How can a few antibody loops grip a surface where greasy patches lie right beside charged side chains? That was the problem posed by this site on an ANTAR domain-containing protein from Streptomyces. Its helices and loops mix alanine, leucine, valine and tyrosine with acidic groups and a lysine, and covering a charge without giving it a partner usually costs energy.

The target sequence was: MHWSTEPARADDVITRVQSVIASKATLEIAKGMIAQYADTTITEAAQLLTAYARQRRLRLTDTVQALVTRGMNPAAVVEAKPRT

The starting binder, a nanobody, was: DVQLVESGGGVVQPGGSLRLSCVASGYTSGINSMGWYRQAPGKEREKVAHIWRVGIIFYADSAKGRFTISRDESKNTVYLQMNSLRPEDTAAYYCRARNFGRGLDYWGQGTLVTVSS

Predicted structure:
Amino acid sequence: MHWSTEPARADDVITRVQSVIASKATLEIAKGMIAQYADTTITEAAQLLTAYARQRRLRLTDTVQALVTRGMNPAAVVEAKPRT
Amino acid sequence: DVQLVESGGGVVQPGGSLRLSCVASGYTSGINSMGWYRQAPGKEREKVAHIWRVGIIFYADSAKGRFTISRDESKNTVYLQMNSLRPEDTAAYYCRARNFGRGLDYWGQGTLVTVSS
């Protein structure tokens, strides 16, 4: 009568794994966008991206998605001021 | 609209130290990174170190462990502390500032560092 989420638990695991894989792929794309914009290395771009998200208390994955979908310009990451 | 003035170069013996300074003036609010390049006679200009506005620092392999870049934001000044200097560090050292929002690069006139045995 009341449905359990038992089938959804297996689908939830698969969905989480697929989300992690997609997040890794979009993370690499976002690093590449920043590295190209800033004329710098992937390592340096990753540090800029992580610092941006951390200082603004954003999830890294949300920041990455915004970059990849063009909701956010790489300039925002590169031109960011440190938080006071 | 931005001027960069380097100072602190000179002649030093191997193993010695020098501290370079780069003072930025003019419209500095748009500068996103500042750093040091060097060019030895007959060689291409190479990156030494950069500091990003957000505080991220990068060193070339040749600089790691011997050189330290730092920033005093109140003075719009970037420093390069160079320790354990070697004859191969002999070069003209140039300050570079980048404004990515406007697509502009700024270079100083350079300061000469000579490490002689």
């Amino acid at each position: 009568m009341h449905w359990s989420t038992e089938p959804a638990r297996a689908d939830d695991v698969i969905t989480r794994v697929q989300s992690v894989i997609a997040s890794k792929a979009t993370l690499e794309i976002a690093k590449g966008m920043i590295a190209q914009y800033a004329d710098t290395t992937i390592t340096e771009a990753a540090q800029l991206l992580t610092a941006y998200a951390r200082q603004r208390r954003l999830r890294l994955t949300d920041t990455v998605q915004a970059l990849v979908t063009r909701g956010m310009n790489p300039a925002a990451v590169v031109e960011a001021k440190p938080r006071t | 609209d931005v001027q960069l003035v380097e100072s602190g170069g000179g002649v030093v013996q191997p193993g010695g130290s020098l501290r370079l300074s780069c003072v930025a003036s003019g419209y500095t609010s748009g500068i996103n990174s500042m750093g040091w390049y060097r060019q030895a006679p007959g060689k291409e200009r190479e990156k030494v170190a950069h500091i990003w506005r957000v505080g991220i620092i990068f060193y070339a392999d040749s600089a790691k462990g011997r050189f330290t870049i730092s920033r005093d934001e109140s003075k719009n000044t970037v420093y390069l502390q160079m320790n354990s200097l070697r004859p191969e560090d002999t070069a003209a050292y140039y300050c570079r500032a980048r404004n990515f929002g406007r697509g502009l690069d700024y270079w100083g006139q350079g300061t000469l560092v000579t490490v002689s045995s």

All structures and effects on binding here were computational predictions, and none was measured. Residues are numbered sequentially along each chain, not by an antibody scheme. A script made each mutant by changing the best nanobody so far, called the template.

The first mutant combined Val54 to Thr, Arg98 to Ile, Phe100 to Tyr and Gly101 to Ser. Val54, in CDR2, had grazed the target around Ala51, while the CDR3 residues Arg98, Phe100 and Gly101 had hydrogen-bonded to the target's Ala38, Tyr37 and Glu79, respectively. With these mutations in place, the binder was predicted to underperform the template. It could not be placed reliably, and no single change could be blamed.

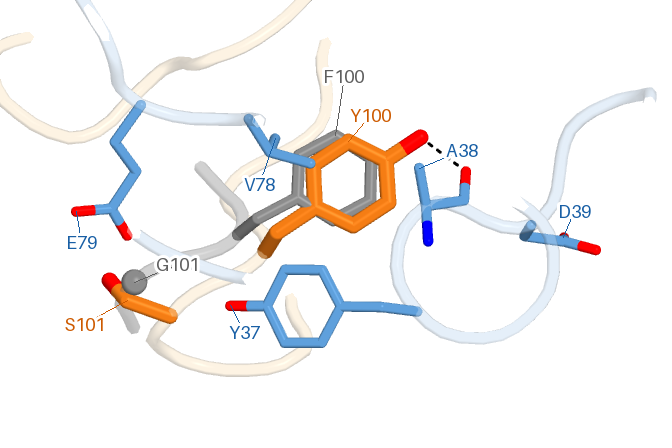
Phe100 to Tyr and Gly101 to Ser near the target's Tyr37, Ala38 and Glu79, with old side chains gray, new ones orange and target residues blue. Each close-up shows one of several predicted models, with close polar atoms joined by dashes; the description keeps to bonds found in a majority of the models.

Arg98 to His, on its own, replaced the side chain that reached the backbone of the target's Ala38. Relative to the template, it weakened the modelled association. The pose was uncertain, but histidine is shorter and usually neutral, so it may have been a poor stand-in beside the target's acidic Asp39.

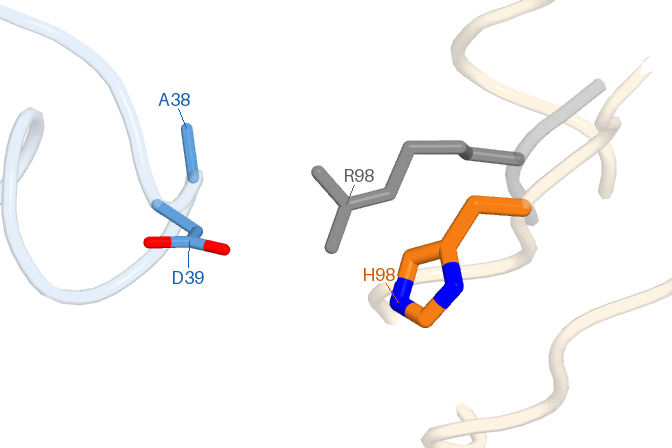
Arg98 to His beside the target's Ala38 and Asp39.

Gly101 to Arg added a long, positive side chain where the backbone had bonded to the target's Glu79. According to the model, binding was about unchanged. No dependable pose emerged, so there was no telling whether the opposite charges met.

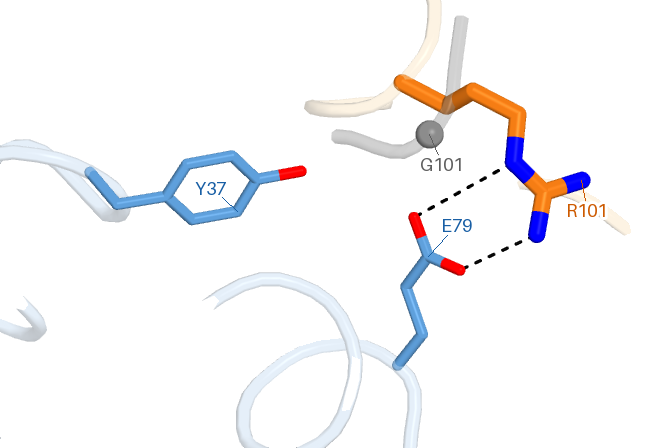
Gly101 to Arg with the target's Tyr37 and Glu79.

Asn32 to Arg came paired with Ile56 to Val. Asn32, in CDR1, had rested against the target's Glu79, and Ile56, in CDR2, against its Gln47, Leu48 and Ala51. In the prediction, the pair appeared neutral. Arg32 touched Glu79 without forming a salt bridge, the shorter Val56 lost Ala51, and the binder's Gly101 lost its bond to Glu79.

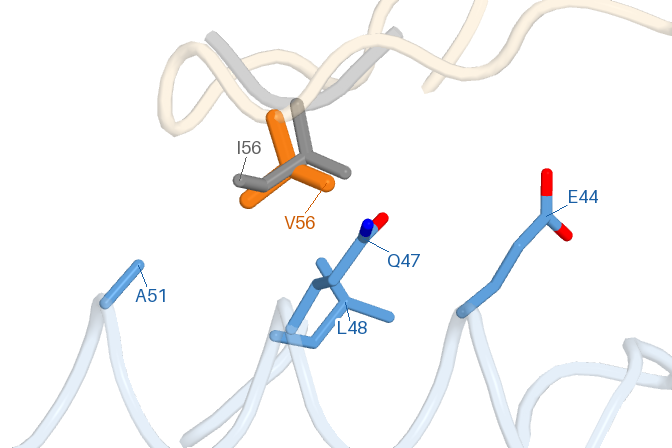
Ile56 to Val near the target's Gln47, Leu48 and Ala51.

The next mutant carried Val54 to Ser, Ile56 to Ser, Phe58 to Tyr and Asp105 to Val. The first three residues had lain along the target helix running through Glu44, Leu48 and Ala51, while Asp105 had no lasting contact. This binder was expected to fall short of the template. Its position was unresolved, though two small polar serines would plausibly cover that helix's nonpolar face poorly.

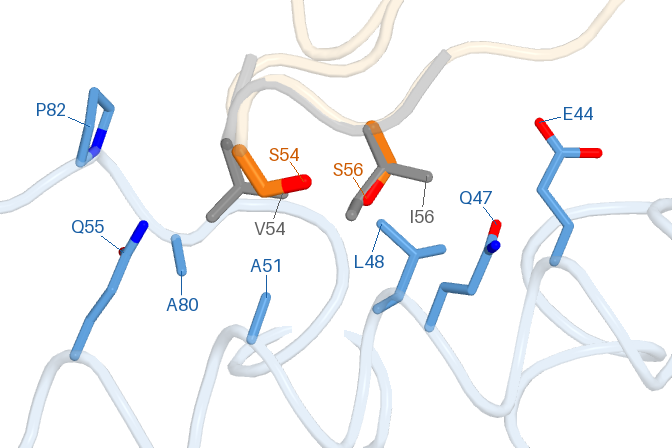
Val54 to Ser and Ile56 to Ser, overlaid on the template's pose, near the target's Leu48, Ala51 and Gln55.

Ile56 to Phe, Phe58 to Tyr, Phe100 to Tyr and Gly101 to Pro altered both CDR2's contacts with that helix and CDR3's with the target's Tyr37, Ala38, Val78 and Glu79. Together they weakened the predicted association, leaving no trustworthy pose. Proline lacks a backbone NH to donate a hydrogen bond, but the three bulkier side chains could also have been responsible.

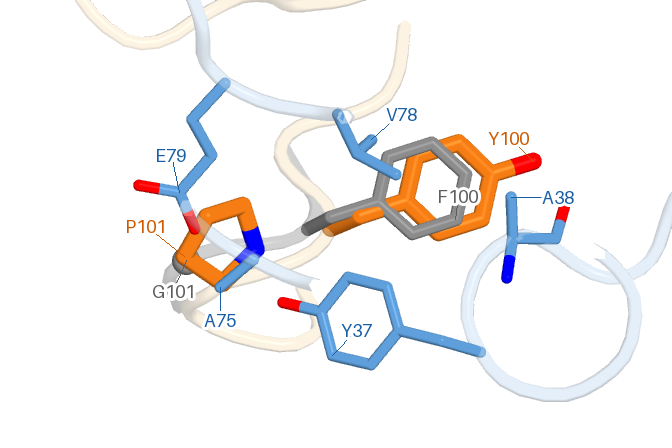
Phe100 to Tyr and Gly101 to Pro, overlaid on the template's pose, near the target's Tyr37, Val78 and Glu79.

Asn32 to Ser shortened the residue leaning on the target's Glu79. According to the model, this increased binding, and the mutant became the template. Ser32 only brushed the target's Val78 and Glu79. Elsewhere, the binder's Val54 gained a backbone-to-backbone hydrogen bond with the target's Ala80 and Gly101 gained a bond to Tyr37, while Arg98 lost its bond to Ala38. The smaller side chain may have let neighboring loops settle differently.

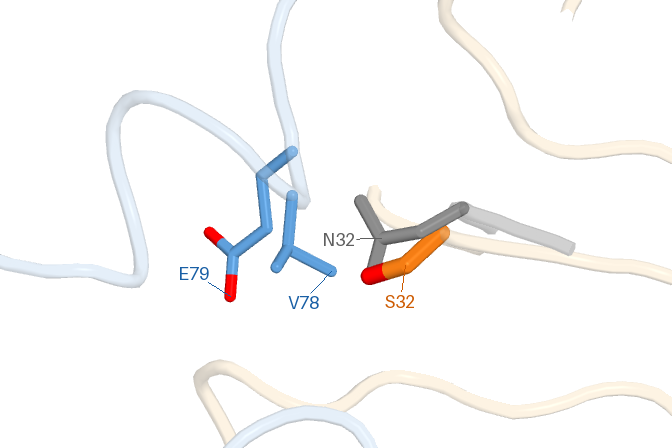
Asn32 to Ser beside the target's Val78 and Glu79.

Arg53 to Lys kept the positive charge on a CDR2 residue that lay against the target's Lys81, itself positive. The mutation appeared to compromise predicted binding. Lys53 only skimmed the target from Val78 to Lys81, and the binder's Gly101 lost its bond to Tyr37. In this setting, lysine seemed to offer less contact than arginine's broad tip.

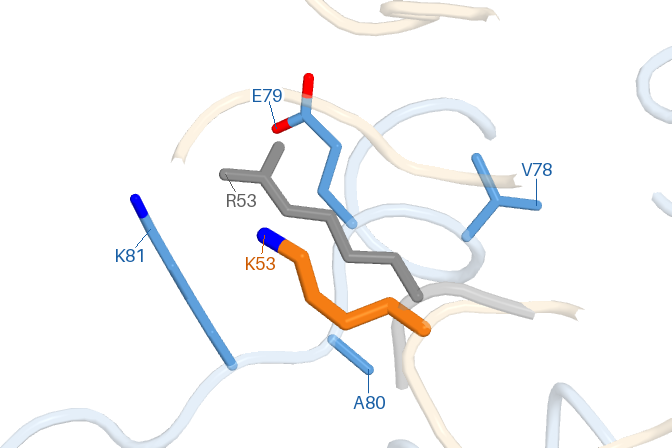
Arg53 to Lys along the target's Val78 to Lys81.

Arg53 to Ile, Ile56 to Leu, Phe100 to Glu and Gly101 to Pro changed residues that had met the target's Lys81, the helix around Leu48, and Tyr37, Ala38 and Glu79. The resulting binder was predicted to underperform the template by a wide margin. It had no reliable placement. Putting an acid on a nonpolar patch near other acids was one possible cause among several.

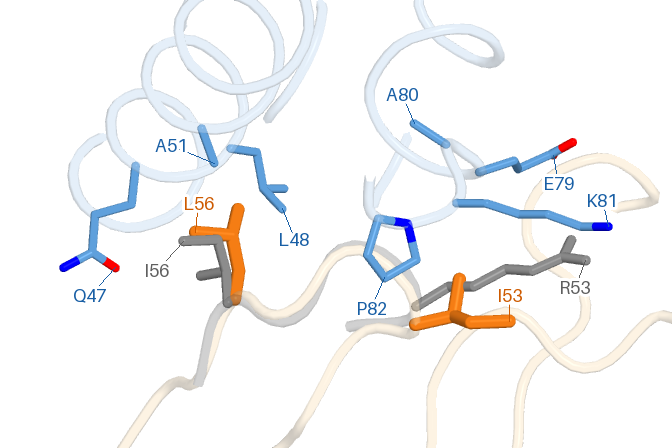
Arg53 to Ile and Ile56 to Leu, overlaid on the template's pose, near the target's Leu48, Ala51 and Lys81.

Phe58 to Asn and Phe100 to Leu removed two aromatic rings, one against the target's Glu44 and the other against its Tyr37 and Ala38. The pair strengthened the modelled association and was carried forward. Both new side chains kept those neighbors. The binder's Arg98 regained its bond to Ala38, although the backbone bonds from position 100 to Tyr37 and from Val54 to Ala80 disappeared. Asparagine may suit an acidic neighbor better, with leucine still supplying nonpolar cover, but their contributions were not separated.

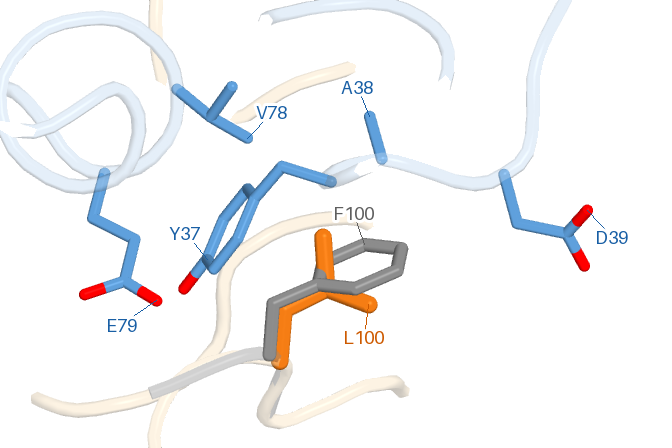
Phe100 to Leu near the target's Tyr37 and Ala38.

Val54 to Thr swapped a methyl for a hydroxyl on a residue that touched the target's Ala51 and bonded through its backbone to Gln55. According to the model, binding decreased. Thr54 kept that bond but contacted the target's Leu48 and Val78 instead of Ala51. A hydroxyl was probably unwelcome in such greasy company.

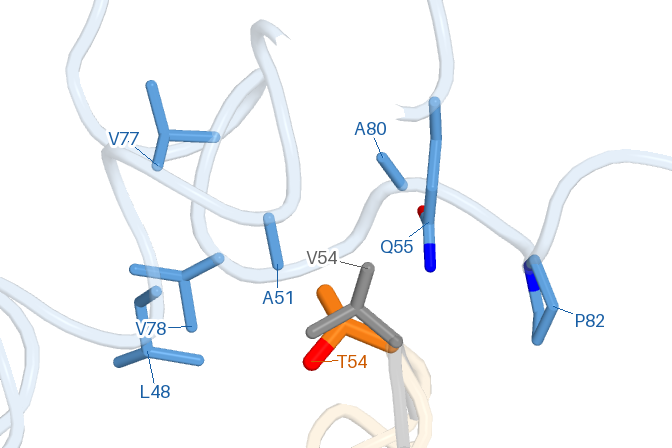
Val54 to Thr among the target's Leu48, Ala51, Gln55 and Val78.

Ser32 to Asp was joined by Ile56 to Leu. Ser32 had been in light contact with the target's Val78 and Glu79, and Ile56 had covered Gln47, Leu48 and Ala51. The pair appeared to compromise computed binding. Asp32 touched Val78 and brought a negative charge close to Glu79, which lost its bond from the binder's Gly101. Leu56 no longer reached Ala51. Repulsion, poorer fit or both could have accounted for the result.

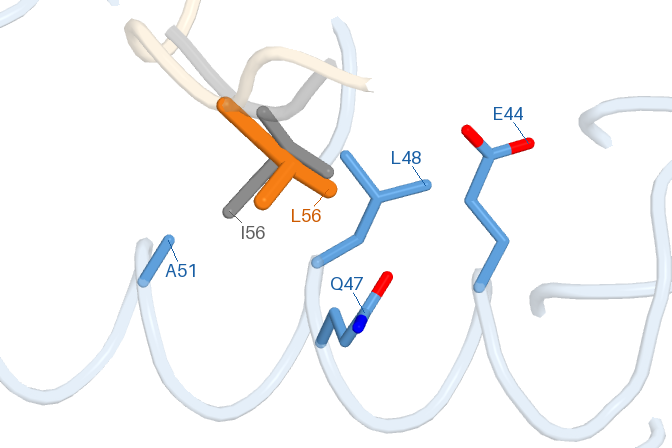
Ile56 to Leu beside the target's Gln47, Leu48 and Ala51.

Trp52 to Arg came with Asn58 to His. Trp52, in CDR2, had spanned the target's Ala38, Thr40, Glu44, Leu48 and Val78 and hydrogen-bonded to Glu44, which Asn58 also touched. This binder was predicted to fare far worse than the template and could not be positioned with confidence. Arginine probably could not replace a broad ring serving both nonpolar and polar neighbors, though it was not tested alone.

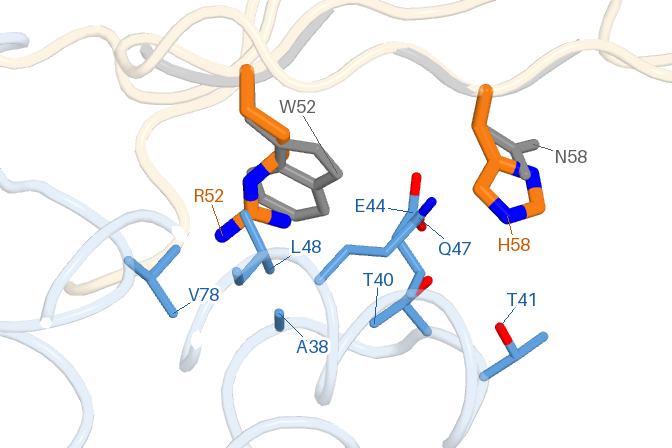
Trp52 to Arg and Asn58 to His, overlaid on the template's pose, near the target's Ala38, Glu44, Leu48 and Val78.

Val54 to Ile added one carbon to the side chain beside the target's Ala51 and Gln55. It greatly strengthened the predicted association, giving a new template. Ile54 contacted the target's Ala51, Tyr52, Gln55 and Ala80, kept the backbone bond to Gln55 and restored the one to Ala80. The extra carbon likely filled space between the target's helix and loop.

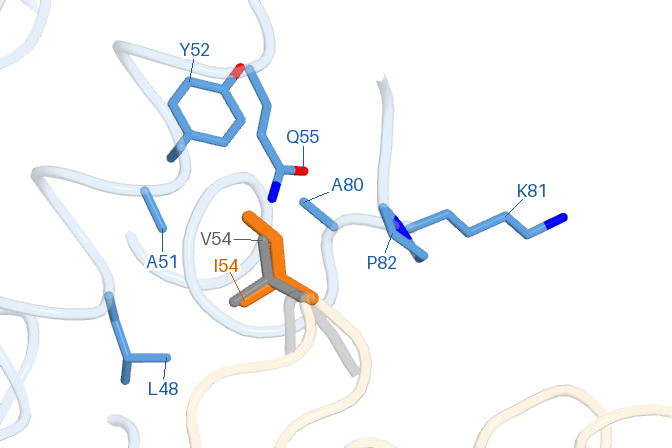
Val54 to Ile among the target's Ala51, Tyr52, Gln55 and Ala80.

Asn58 to His was then tried alone at the contact with the target's Glu44. The model left binding essentially unaffected, and asparagine stayed. His58 still touched Glu44, while the binder's Trp52 lost its packing there and Gly101 its bond to Tyr37. This tolerance pointed to the loss of Trp52 as the likelier culprit in the earlier pair.

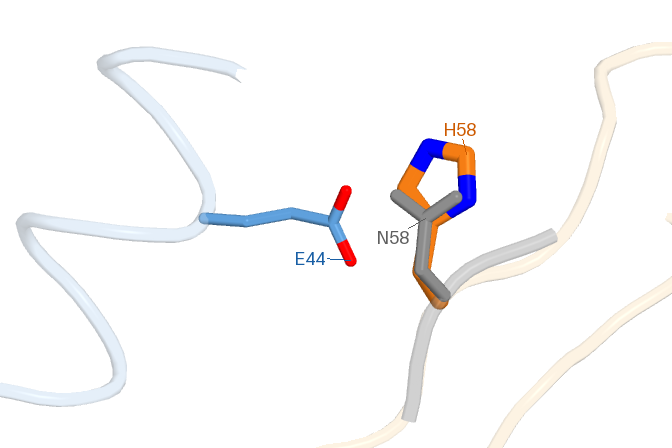
Asn58 to His beside the target's Glu44.

Arg53 to Val removed a side chain that by now hydrogen-bonded to the backbone of the target's Glu79 and lay along Ala80 and Lys81. The change appeared to reduce predicted binding. Val53 reached only Glu79, the binder's Ile54 lost its bond to Ala80, and Trp52 lost touch with Thr40. Valine was probably too short, and its side chain cannot donate a hydrogen bond.

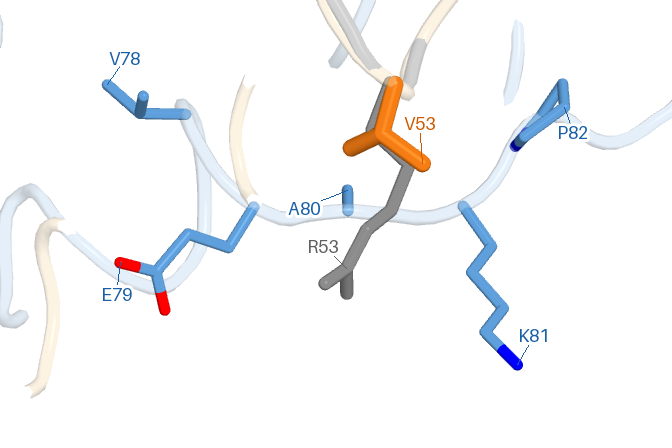
Arg53 to Val near the target's Glu79, Ala80 and Lys81.

Another mutant combined Ser32 to Asn, Arg53 to Glu, Ile54 to Val and Ile56 to Pro. The first two residues had faced the target's Glu79 region, and the isoleucines had covered its helix from Gln47 to Gln55. The binder was expected to underperform the template badly. Glu53 touched only Ala80, and Val54 gave up Ala51, Tyr52 and Ala80, though Pro56 kept its neighbors. The binder's Asn58 gained a bond to Gln47, but Trp52 lost its hold on Glu44 and Gly101 its bond to Glu79. Undoing two earlier gains while adding an acid near Glu79 plausibly contributed.

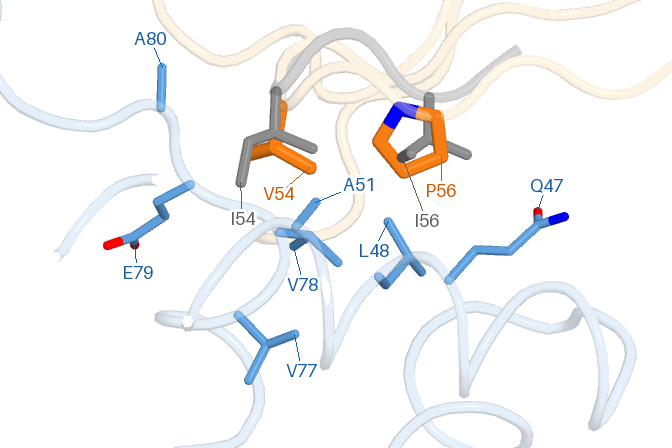
Ile54 to Val and Ile56 to Pro near the target's Leu48, Ala51 and Val78.

Ser33 to Ile, Arg53 to Lys, Gly101 to Gln and Arg102 to Lys arrived together. Ser33 and Arg102 had no persistent target contacts, Arg53 had lined the target's Glu79 to Lys81, and Gly101 had bonded to Tyr37 and Glu79. The set strengthened the modelled association and was kept. Ile33 and Lys102 also lacked steady contacts, but the target's Glu79 now had a salt bridge with Lys53, a hydrogen bond from Ser32 and contact with Gln101. The binder's His50 also met Glu44. These gains may have outweighed losing Gly101's bonds, Ile54's hold on Ala80 and Arg98's bond to Ala38. Since Lys53 alone had fared worse in an earlier template, its value probably depended on its surroundings.

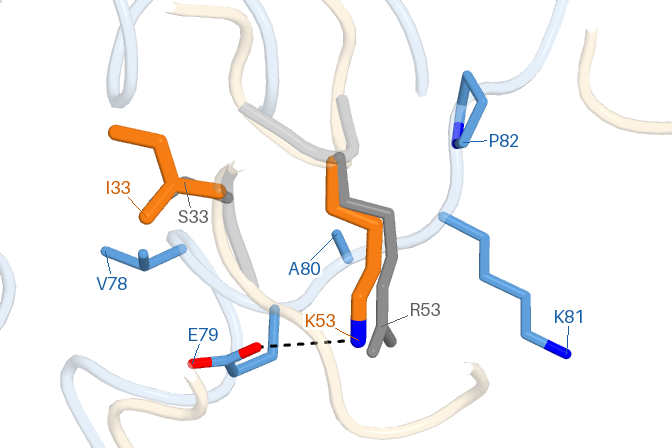
Arg53 to Lys and Ser33 to Ile, with the target's Val78 to Pro82.

That mutant was the best overall, with a confidently modelled interface and far stronger predicted binding than the starting nanobody.

Its sequence was: DVQLVESGGGVVQPGGSLRLSCVASGYTSGISIMGWYRQAPGKEREKVAHIWKIGIINYADSAKGRFTISRDESKNTVYLQMNSLRPEDTAAYYCRARNLQKGLDYWGQGTLVTVSS

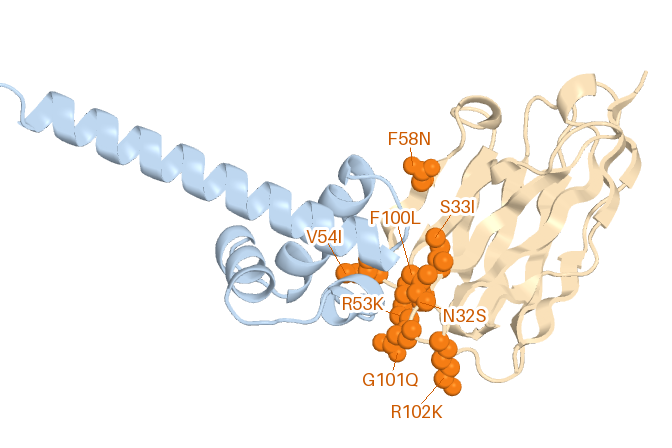
The final complex, with the target pale blue, the binder pale orange and side chains that differ from the start as orange spheres.

The predictions favored a nonpolar CDR2 core: Trp52 spanning the target's Ala38, Leu48 and Val78, Ile54 against its Ala51 and Tyr52, and Ile56 along its Gln47, Leu48 and Ala51. Isoleucine at 54 was the largest gain traced to a single mutation. In CDR3, leucine at 100 sufficed to cover the target's Tyr37 and Ala38.

Around that core, the best design gave the target's acids partners. Glu44 took hydrogen bonds from the binder's His50 and Trp52, with polar Asn58 alongside, and Asp39 formed a salt bridge with Arg98. Glu79 was met by a small serine at 32, glutamine at 101 and a long, positive side chain at 53, where the choice of arginine or lysine depended on context.

The predictions disfavored threonine at 54, valine at 53 and histidine at 98. On weaker evidence from combined mutations, they also argued against replacing Trp52, putting proline at 101, or placing acids at 32, 53 or 100, close to the target's own negative charges.